# Reading the interface between a minibinder and galectin-1

Target, galectin-1: MACGLVASNLNLKPGECLRVRGEVAPDAKSFVLNLGKDSNNLCLHFNPRFNAHGDANTIVCNSKDGGAWGTEQREAVFPFQPGSVAEVCITFDQANLTVKLPDGYEFKFPNRLNLEAINYMAADGDFKIKCVAFD

Starting binder, 82 residues: DIYEAFKGAILEDKDAKGNPTEILSATLKSVDKKKDVVELEFKYRPKGEKEAKTIIIFFSIKDFKEILKKQKDSEELLKQLN

Structure prediction before any mutation:
Amino acid sequence: MACGLVASNLNLKPGECLRVRGEVAPDAKSFVLNLGKDSNNLCLHFNPRFNAHGDANTIVCNSKDGGAWGTEQREAVFPFQPGSVAEVCITFDQANLTVKLPDGYEFKFPNRLNLEAINYMAADGDFKIKCVAFD
Amino acid sequence: DIYEAFKGAILEDKDAKGNPTEILSATLKSVDKKKDVVELEFKYRPKGEKEAKTIIIFFSIKDFKEILKKQKDSEELLKQLN
């Protein structure tokens, strides 16, 4: 599993878009993109699972509030392929995060923490981030 | 173009598990006032890896200015963005 990175002080405001582009490993099992205030306060834990934790080609999302995981949400689409380049775009408002996936798919995840800004991003797993853009 | 004022301000020197990550450089690669964007390049090496990795991070000029205002020794760079 590839080592991840942590970025802070991002100051992503509601309505602004976070674009993350990277390379999915040829033998990818899963990857994680965490967004929030810090490691204990995540408005989005985004976890595509190619083959991990008993899941195959399933996107699992959750939140973490004060160190406590919320309820998992599983998505019906999986537009990721091992060995390919992928881009994910994320925005939020008071009600939801909106996650735009490759091939025009998107889903919403409830904004459970009511954060005013996203300042923290951590990436881990079988996804090598190449470019991050804030617009 | 390496700017020490923001070297540790955006990309942290640790991974998601808290293991050390060496930040090798942080460079302001370009400013595009027409598109309202700055391009930052970071080079880093996670603990236990032999090769350095490169990440490009884009901010709006406004957002980058807000980050810089929280950093020491950022006055000269802030003037360049105006």

The site combines the target's N-terminal stretch, Met1 to Asn11, with its C-terminal strand, Lys128 to Phe134, and nearby Tyr120 and Ala122. A binder loop pairs backbone to backbone with target Val6 and Ser8, the binder's third strand pairs with the C-terminal strand, and a binder helix reaches target Asn11.

All structures and binding effects here are computed, and none has been tested by experiment. Each variant mutates the binder and is compared with the baseline, the best design up to that point.

## The paired loop and strand

What does Ile10Tyr/Asp15Ile/Phe58Ser/Asp63His do to the starting design?

Predicted binding is weaker. In the baseline, Phe58 lies against target Cys131 and Ala133, and Ile10 pairs with target Ser8 through its backbone. Serine offers much less surface than phenylalanine, but the variant has no reliable pose, and any of the four mutations could be responsible.

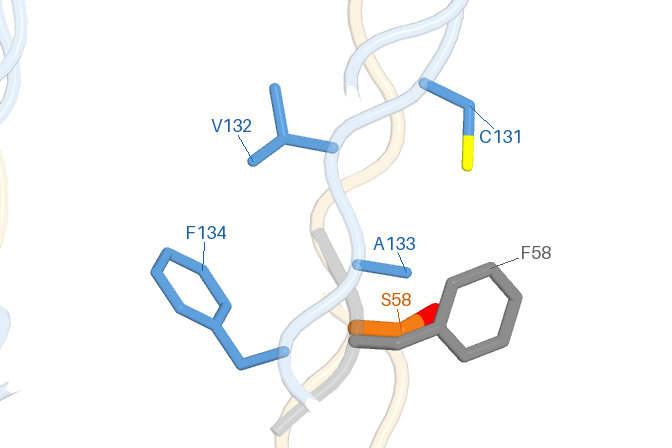
Phe58Ser beside target Cys131 to Phe134, with the old side chain gray, the new one orange and target residues blue, as in all close-ups. These views use one predicted model apiece and draw its polar contacts as dashes; the description keeps to bonds found in a majority of the models.

How does Ile10Val/Glu12Phe fare?

It weakens predicted binding. Loop residue Glu12 pairs with the backbone of target Val6 and hydrogen-bonds to target Ser8. A phenyl ring cannot form side-chain hydrogen bonds, which may matter, though the pose is uncertain and Ile10 is shortened too.

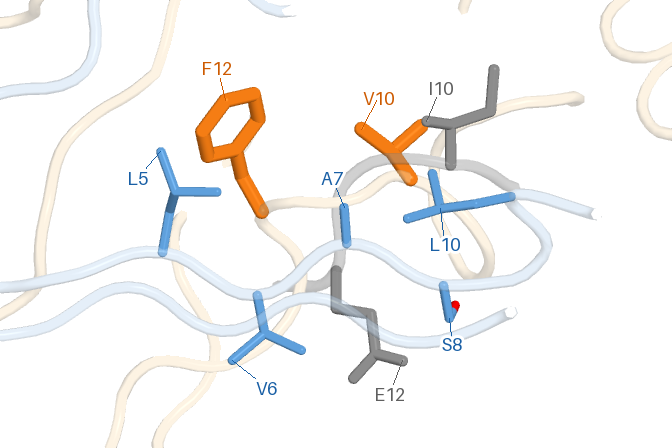
Ile10Val/Glu12Phe laid onto the earlier pose, near target Leu5 to Ser8 and Leu10.

What follows from Phe59Ala/Glu66Asp?

Binding is predicted to be weaker, and the model cannot place the binder with confidence. Strand residue Phe59 rests against target Leu10 and Phe134, while helix residue Glu66 hydrogen-bonds to target Asn11. Both replacements are shorter and may fall short of these partners.

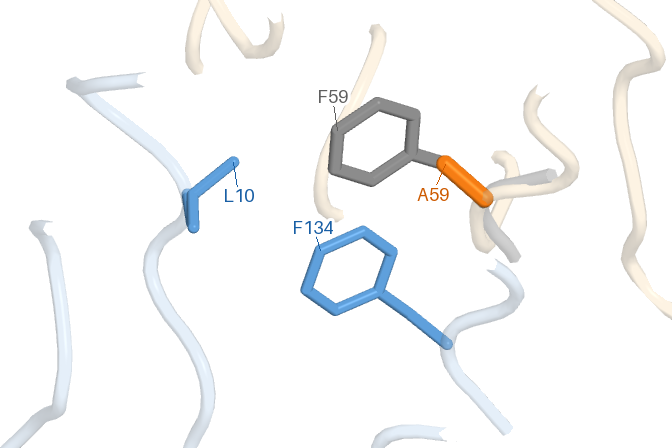
Phe59Ala laid onto the earlier pose, beside target Leu10 and Phe134.

What is the effect of Ile55Val/Phe58Lys/Phe59Lys/Asp73Asn?

Predicted binding is much stronger, and this becomes the baseline. Val55 still meets target Leu5 and Ile129, and Lys58 preserves the strand pairing and the contacts with target Cys131 and Ala133. Lys59 touches target Phe134 and adds a hydrogen bond to the backbone of target Leu10. Lysine's hydrocarbon stem and polar tip may suit this strand edge, although no mutation can be credited alone.

Asn73 has no lasting target contact. Elsewhere, binder Lys53 gains a contact with target Lys128, and binder Glu66 loses its bond to target Asn11.

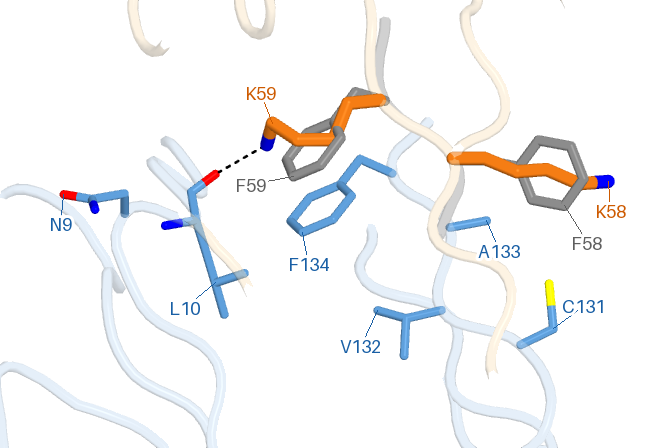
Phe58Lys and Phe59Lys among target Asn9, Leu10 and Cys131 to Phe134.

## The loop along the target's N-terminus

What happens with Asp15Glu alone?

Predicted binding becomes much weaker. Asp15 sits against target Cys3, whereas Glu15 finds no steady partner. Binder Ala16 and Lys17 also lose target Asp124, and binder Lys53 loses its bond to the Cys3 backbone. Since the charge is unchanged, the loop probably depends on aspartate's short length and geometry.

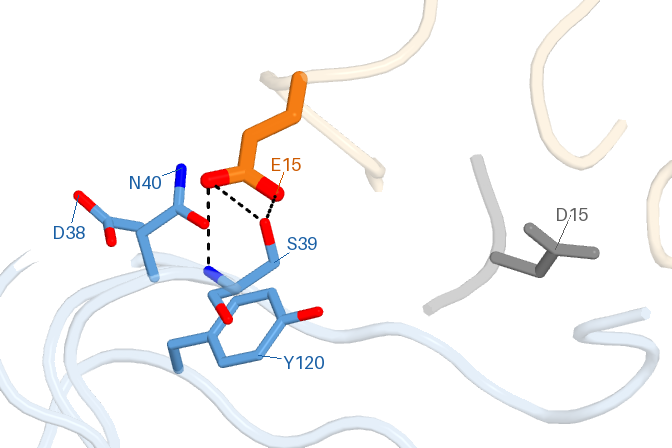
Asp15Glu near target Asp38, Ser39, Asn40 and Tyr120, with the old binder laid onto the new pose.

And with Leu11Phe/Asp15Glu/Ala16Ile/Asp63Ser?

The prediction is much weaker binding, with no dependable pose. The variant enlarges the residues touching target Leu5, Cys3 and Asp124. Asp15Glu is costly by itself, so little can be learned about the other mutations.

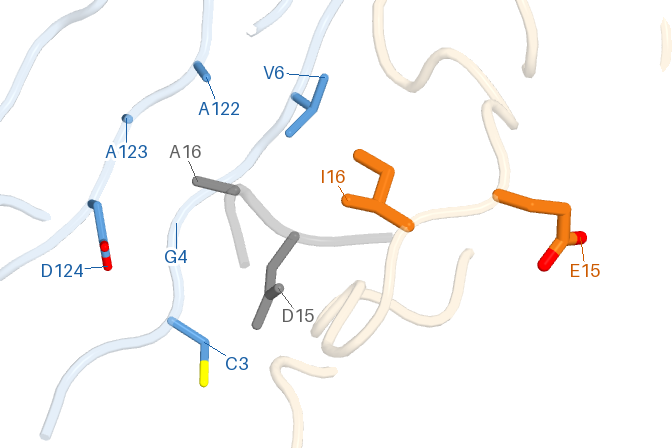
Ala16Ile and Asp15Glu laid onto the earlier pose, near target Cys3, Gly4, Val6 and Ala122 to Asp124.

Where does Gly8Ser/Asp15Ala/Ala16Arg/Lys59Glu leave the design?

Its predicted binding is much weaker, and its placement is unresolved. Asp15 is replaced again, and glutamate at 59 cannot donate a side-chain hydrogen bond to the target Leu10 backbone as lysine can. Either might contribute, as might the bulky arginine beside target Asp124.

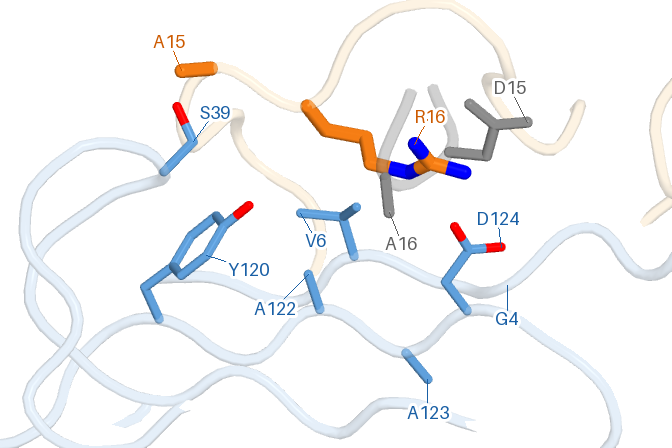
Ala16Arg and Asp15Ala laid onto the earlier pose, near target Gly4, Val6, Tyr120 and Ala122 to Asp124.

How does the loop respond to Glu12Trp/Lys14Leu?

Much weaker binding is predicted. In the baseline, Lys14 only grazes target Val6, while Glu12 bonds to both Val6 and Ser8. Two hydrophobic replacements might disturb this pairing, but no trustworthy pose is available to show how.

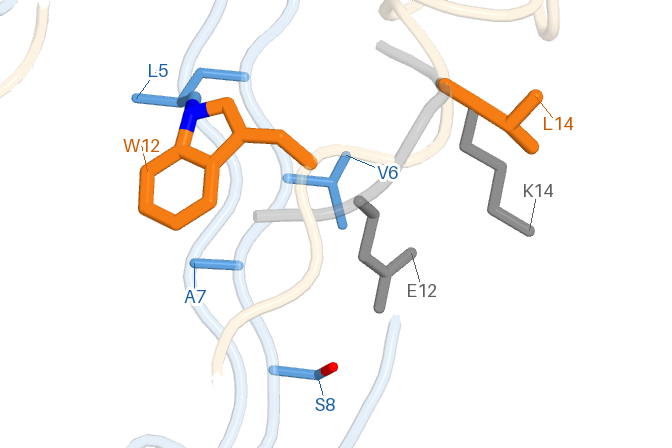
Glu12Trp/Lys14Leu alongside target Leu5 to Ser8.

## Around target Cys3 and Lys128

What does Lys53Arg change?

Predicted binding is stronger, so the mutation joins the baseline. At this strand position, lysine touches target Lys128 and hydrogen-bonds to the target Cys3 backbone. Arginine keeps the first contact, loses the second and brings its positive charge near that of Lys128. Binder Ala16 also loses target Asp124. These contacts do not explain the gain.

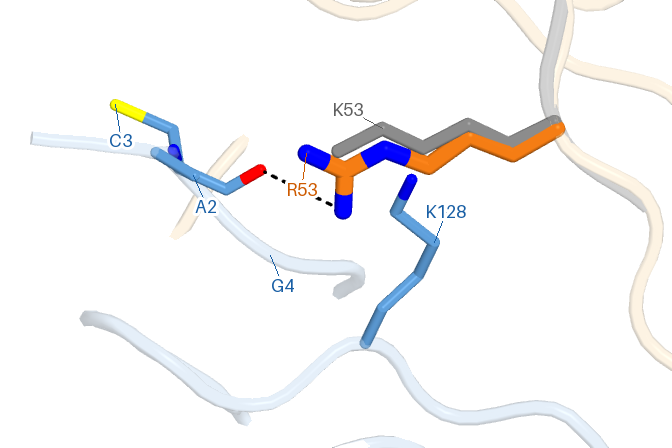
Lys53Arg near target Ala2, Cys3, Gly4 and Lys128.

What comes of Glu49Ala?

Predicted binding is essentially unchanged, and the baseline keeps Glu49. This loop residue only brushes target Ala2 and Cys3, and alanine makes no steady contact, suggesting that the glutamate contributes little.

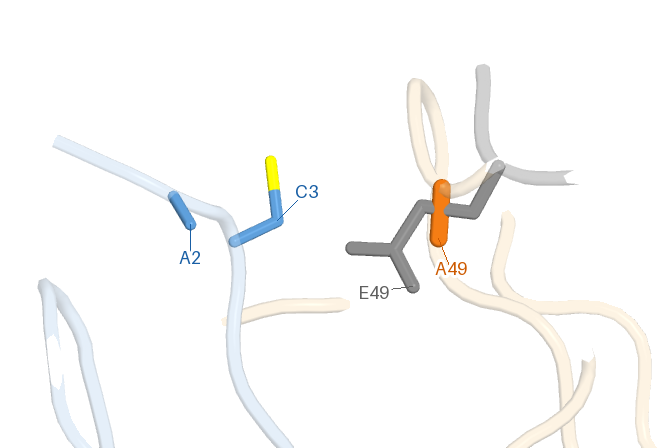
Glu49Ala near target Ala2 and Cys3.

## From target Leu5 to Asn11

How does Ala9Gly/Glu12Leu/Lys14Leu/Asp63Asn compare?

It makes predicted binding much weaker. On the helix, Asn63 trades a salt bridge with target Lys13 for hydrogen bonds to target Asn11, and in the loop Leu14 reaches target Leu5. However, Leu12 no longer pairs with target Val6, Ile10 loses its backbone bond to target Ser8, and Leu11 leaves target Leu5. The new contacts apparently cannot make up for the unpaired loop.

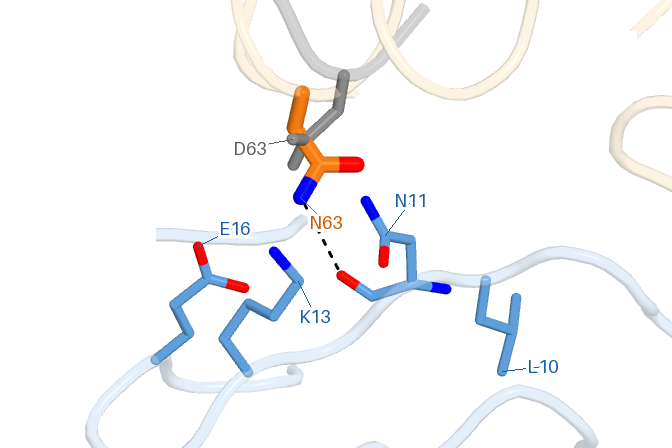
Asp63Asn among target Leu10, Asn11, Lys13 and Glu16.

What about Glu12Asp?

Predicted binding stays about level, and Glu12 is retained. Aspartate preserves the backbone pairing with target Val6 and the hydrogen bond to target Ser8. It loses only some surface contact with Ser8, which seems dispensable.

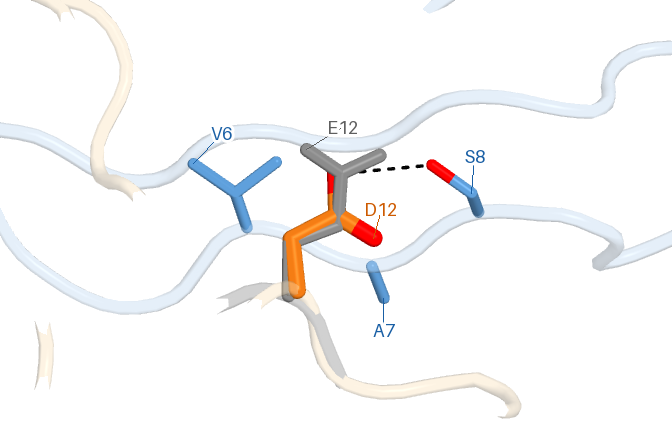
Glu12Asp beside target Val6, Ala7 and Ser8.

What is the result of Leu11Trp?

Predicted binding weakens. Tryptophan still touches target Leu5, but binder Tyr44 and Val55 no longer do. The large ring may crowd out its neighbors in this small hydrophobic cluster.

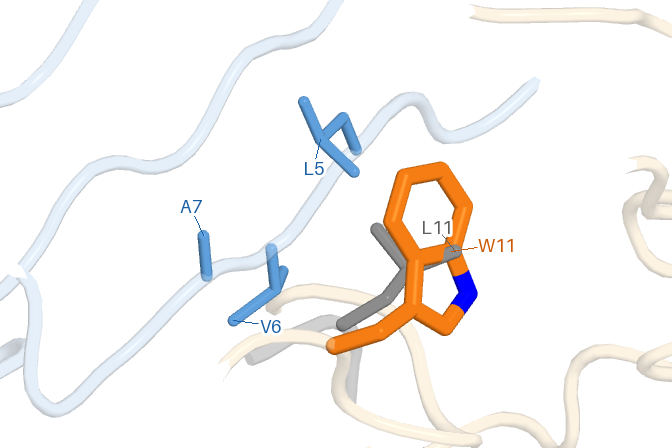
Leu11Trp beside target Leu5, Val6 and Ala7.

What does Ala9Tyr/Glu49Phe do?

The pair gives weaker predicted binding. Tyr9 leans against target Asn9 but lacks alanine's backbone hydrogen bond to it. Phe49 only skims target Met1 and Ala2, and binder Asp15 shifts from target Cys3 to Gly4. The lost bond is a plausible cause, though it is not isolated.

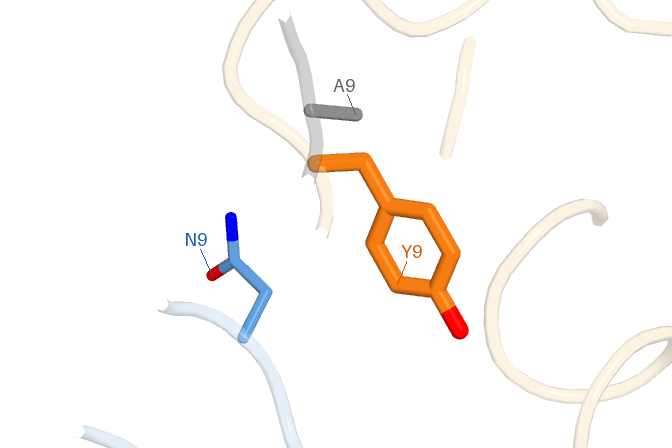
Ala9Tyr beside target Asn9.

How does Ile10Phe/Asp15Ile turn out?

Binding is predicted to be much weaker. Phe10 maintains the backbone pairing with target Ser8, and binder Leu11 gains target Ala7, but Ile15 loses target Cys3. The resemblance to Asp15Glu points toward position 15 without clearing Phe10.

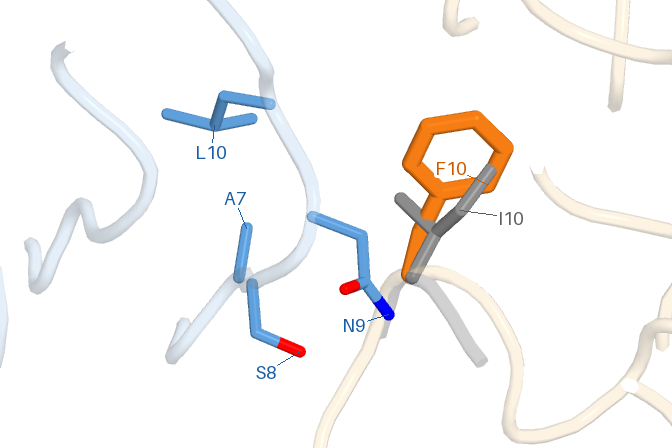
Ile10Phe beside target Ala7 to Leu10.

## Both sides of the paired site

What happens with Glu12Asp/Arg53Lys/Lys58Gln/Lys59Phe?

Predicted binding is weaker, and the binder adopts a different pose. Its loop and strand swap partners: Asp12 pairs with target Val132 and forms a salt bridge with target Arg19, while Gln58 pairs with target Val6. Lys53 bonds to the target Asp135 backbone, and Phe59 has only marginal contact. With everything rearranged, no single mutation can be judged.

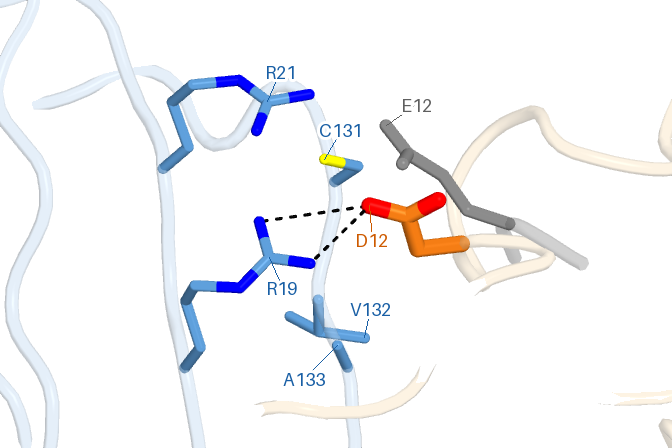
Glu12Asp near target Arg19, Arg21 and Cys131 to Ala133, with the old binder laid onto the new pose.

What is the effect of Leu11Tyr?

Predicted binding is weaker. Tyrosine retains the contact with target Leu5, and binder Gly8 gains a backbone bond to target Asn9, so the contacts offer no clear reason. Together with Leu11Trp, the result suggests that leucine fits here better than a large aromatic ring.

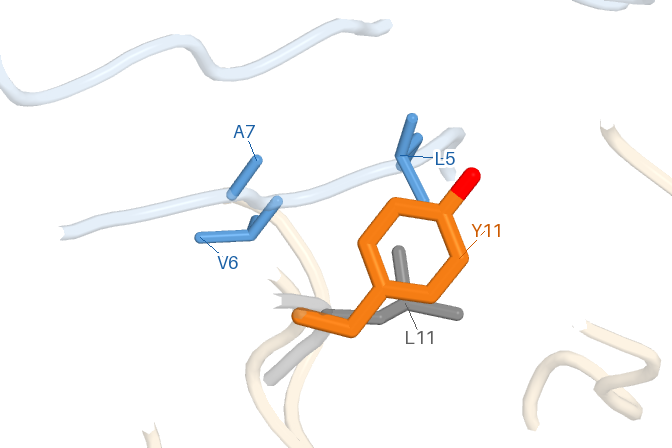
Leu11Tyr beside target Leu5, Val6 and Ala7.

How does Glu12Lys/Lys58Gln fare?

It strengthens predicted binding and becomes the baseline. Lys12 stays paired with target Val6 but gives up Ser8. Gln58 keeps target Val132 and Ala133 while letting go of Cys131 and Phe134, and binder Lys59 also leaves Phe134.

In exchange, binder Ala9 and Lys59 gain hydrogen bonds to target Ser8 and Asn9, respectively, and binder Ile57 regains target Val132. Binder Asp63 also no longer sits near the like-charged target Glu16. The gain may come from this overall adjustment, and neither mutation is isolated.

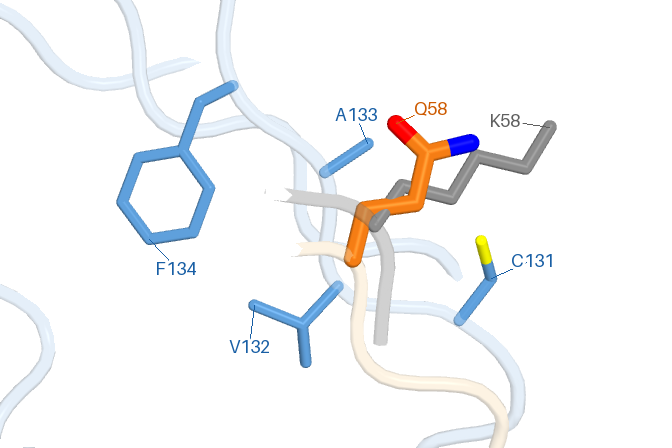
Lys58Gln beside target Cys131 to Phe134.

What follows from Asp15Met/Asp63Tyr?

Predicted binding is much weaker. Tyr63 exchanges a hydrogen bond to target Asn11 for one to the Asn9 backbone, and lies against target Asn9 and Leu10. Binder Lys59 loses its own bond to Asn9 while regaining target Phe134. Met15 loses target Cys3, and binder Lys12 loses side-chain contact with target Val6. This fits the earlier losses at position 15, although Tyr63 may share responsibility.

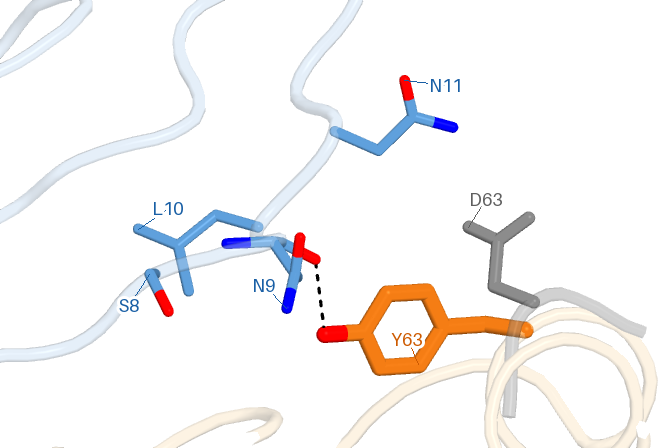
Asp63Tyr beside target Ser8 to Asn11.

## What galectin-1 wants from a binder

The best design carries Glu12Lys/Lys53Arg/Ile55Val/Phe58Gln/Phe59Lys/Asp73Asn. Its predicted binding is much stronger than the starting design's, and its interface is modeled with confidence.

Final binder: DIYEAFKGAILKDKDAKGNPTEILSATLKSVDKKKDVVELEFKYRPKGEKEARTVIIQKSIKDFKEILKKQKNSEELLKQLN

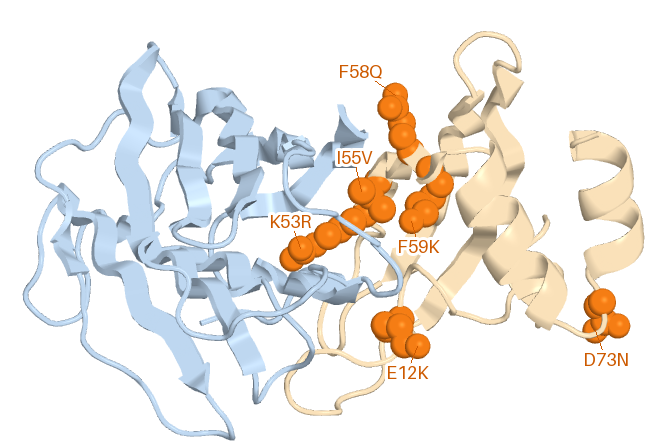
The final complex, with the target pale blue, the binder pale orange and side chains that differ from the start as orange spheres.

The predictions favor backbone pairing on both sides of the site. Binder positions 9, 10 and 12 bond to target Asn9, Ser8 and Val6, while positions 56 and 58 pair with target Lys130 and Val132. Hydrophobic contacts support this framework: binder Leu11, Tyr44 and Val55 gather around target Leu5, and binder Ile57 meets target Val132.

Among side chains, the models favor leucine at 11, arginine over lysine at 53, and aspartate at 15, against target Cys3. Every variant replacing Asp15 has weaker predicted binding. Position 12 accommodates glutamate, aspartate or lysine. Long polar residues appear to suit 58 and 59, with Lys59 bonding to the backbone of target Asn9 and Leu10, though this evidence comes from combined mutations. Binder Asp63 adds a hydrogen bond to target Asn11, while Glu49 seems to matter little.

The predictions argue against even a conservative change at 15, large aromatic rings at 11, and new contacts that come at the expense of the loop's backbone bonds. Hydrophobic residues at 12 also look unfavorable, although they appear only alongside other mutations.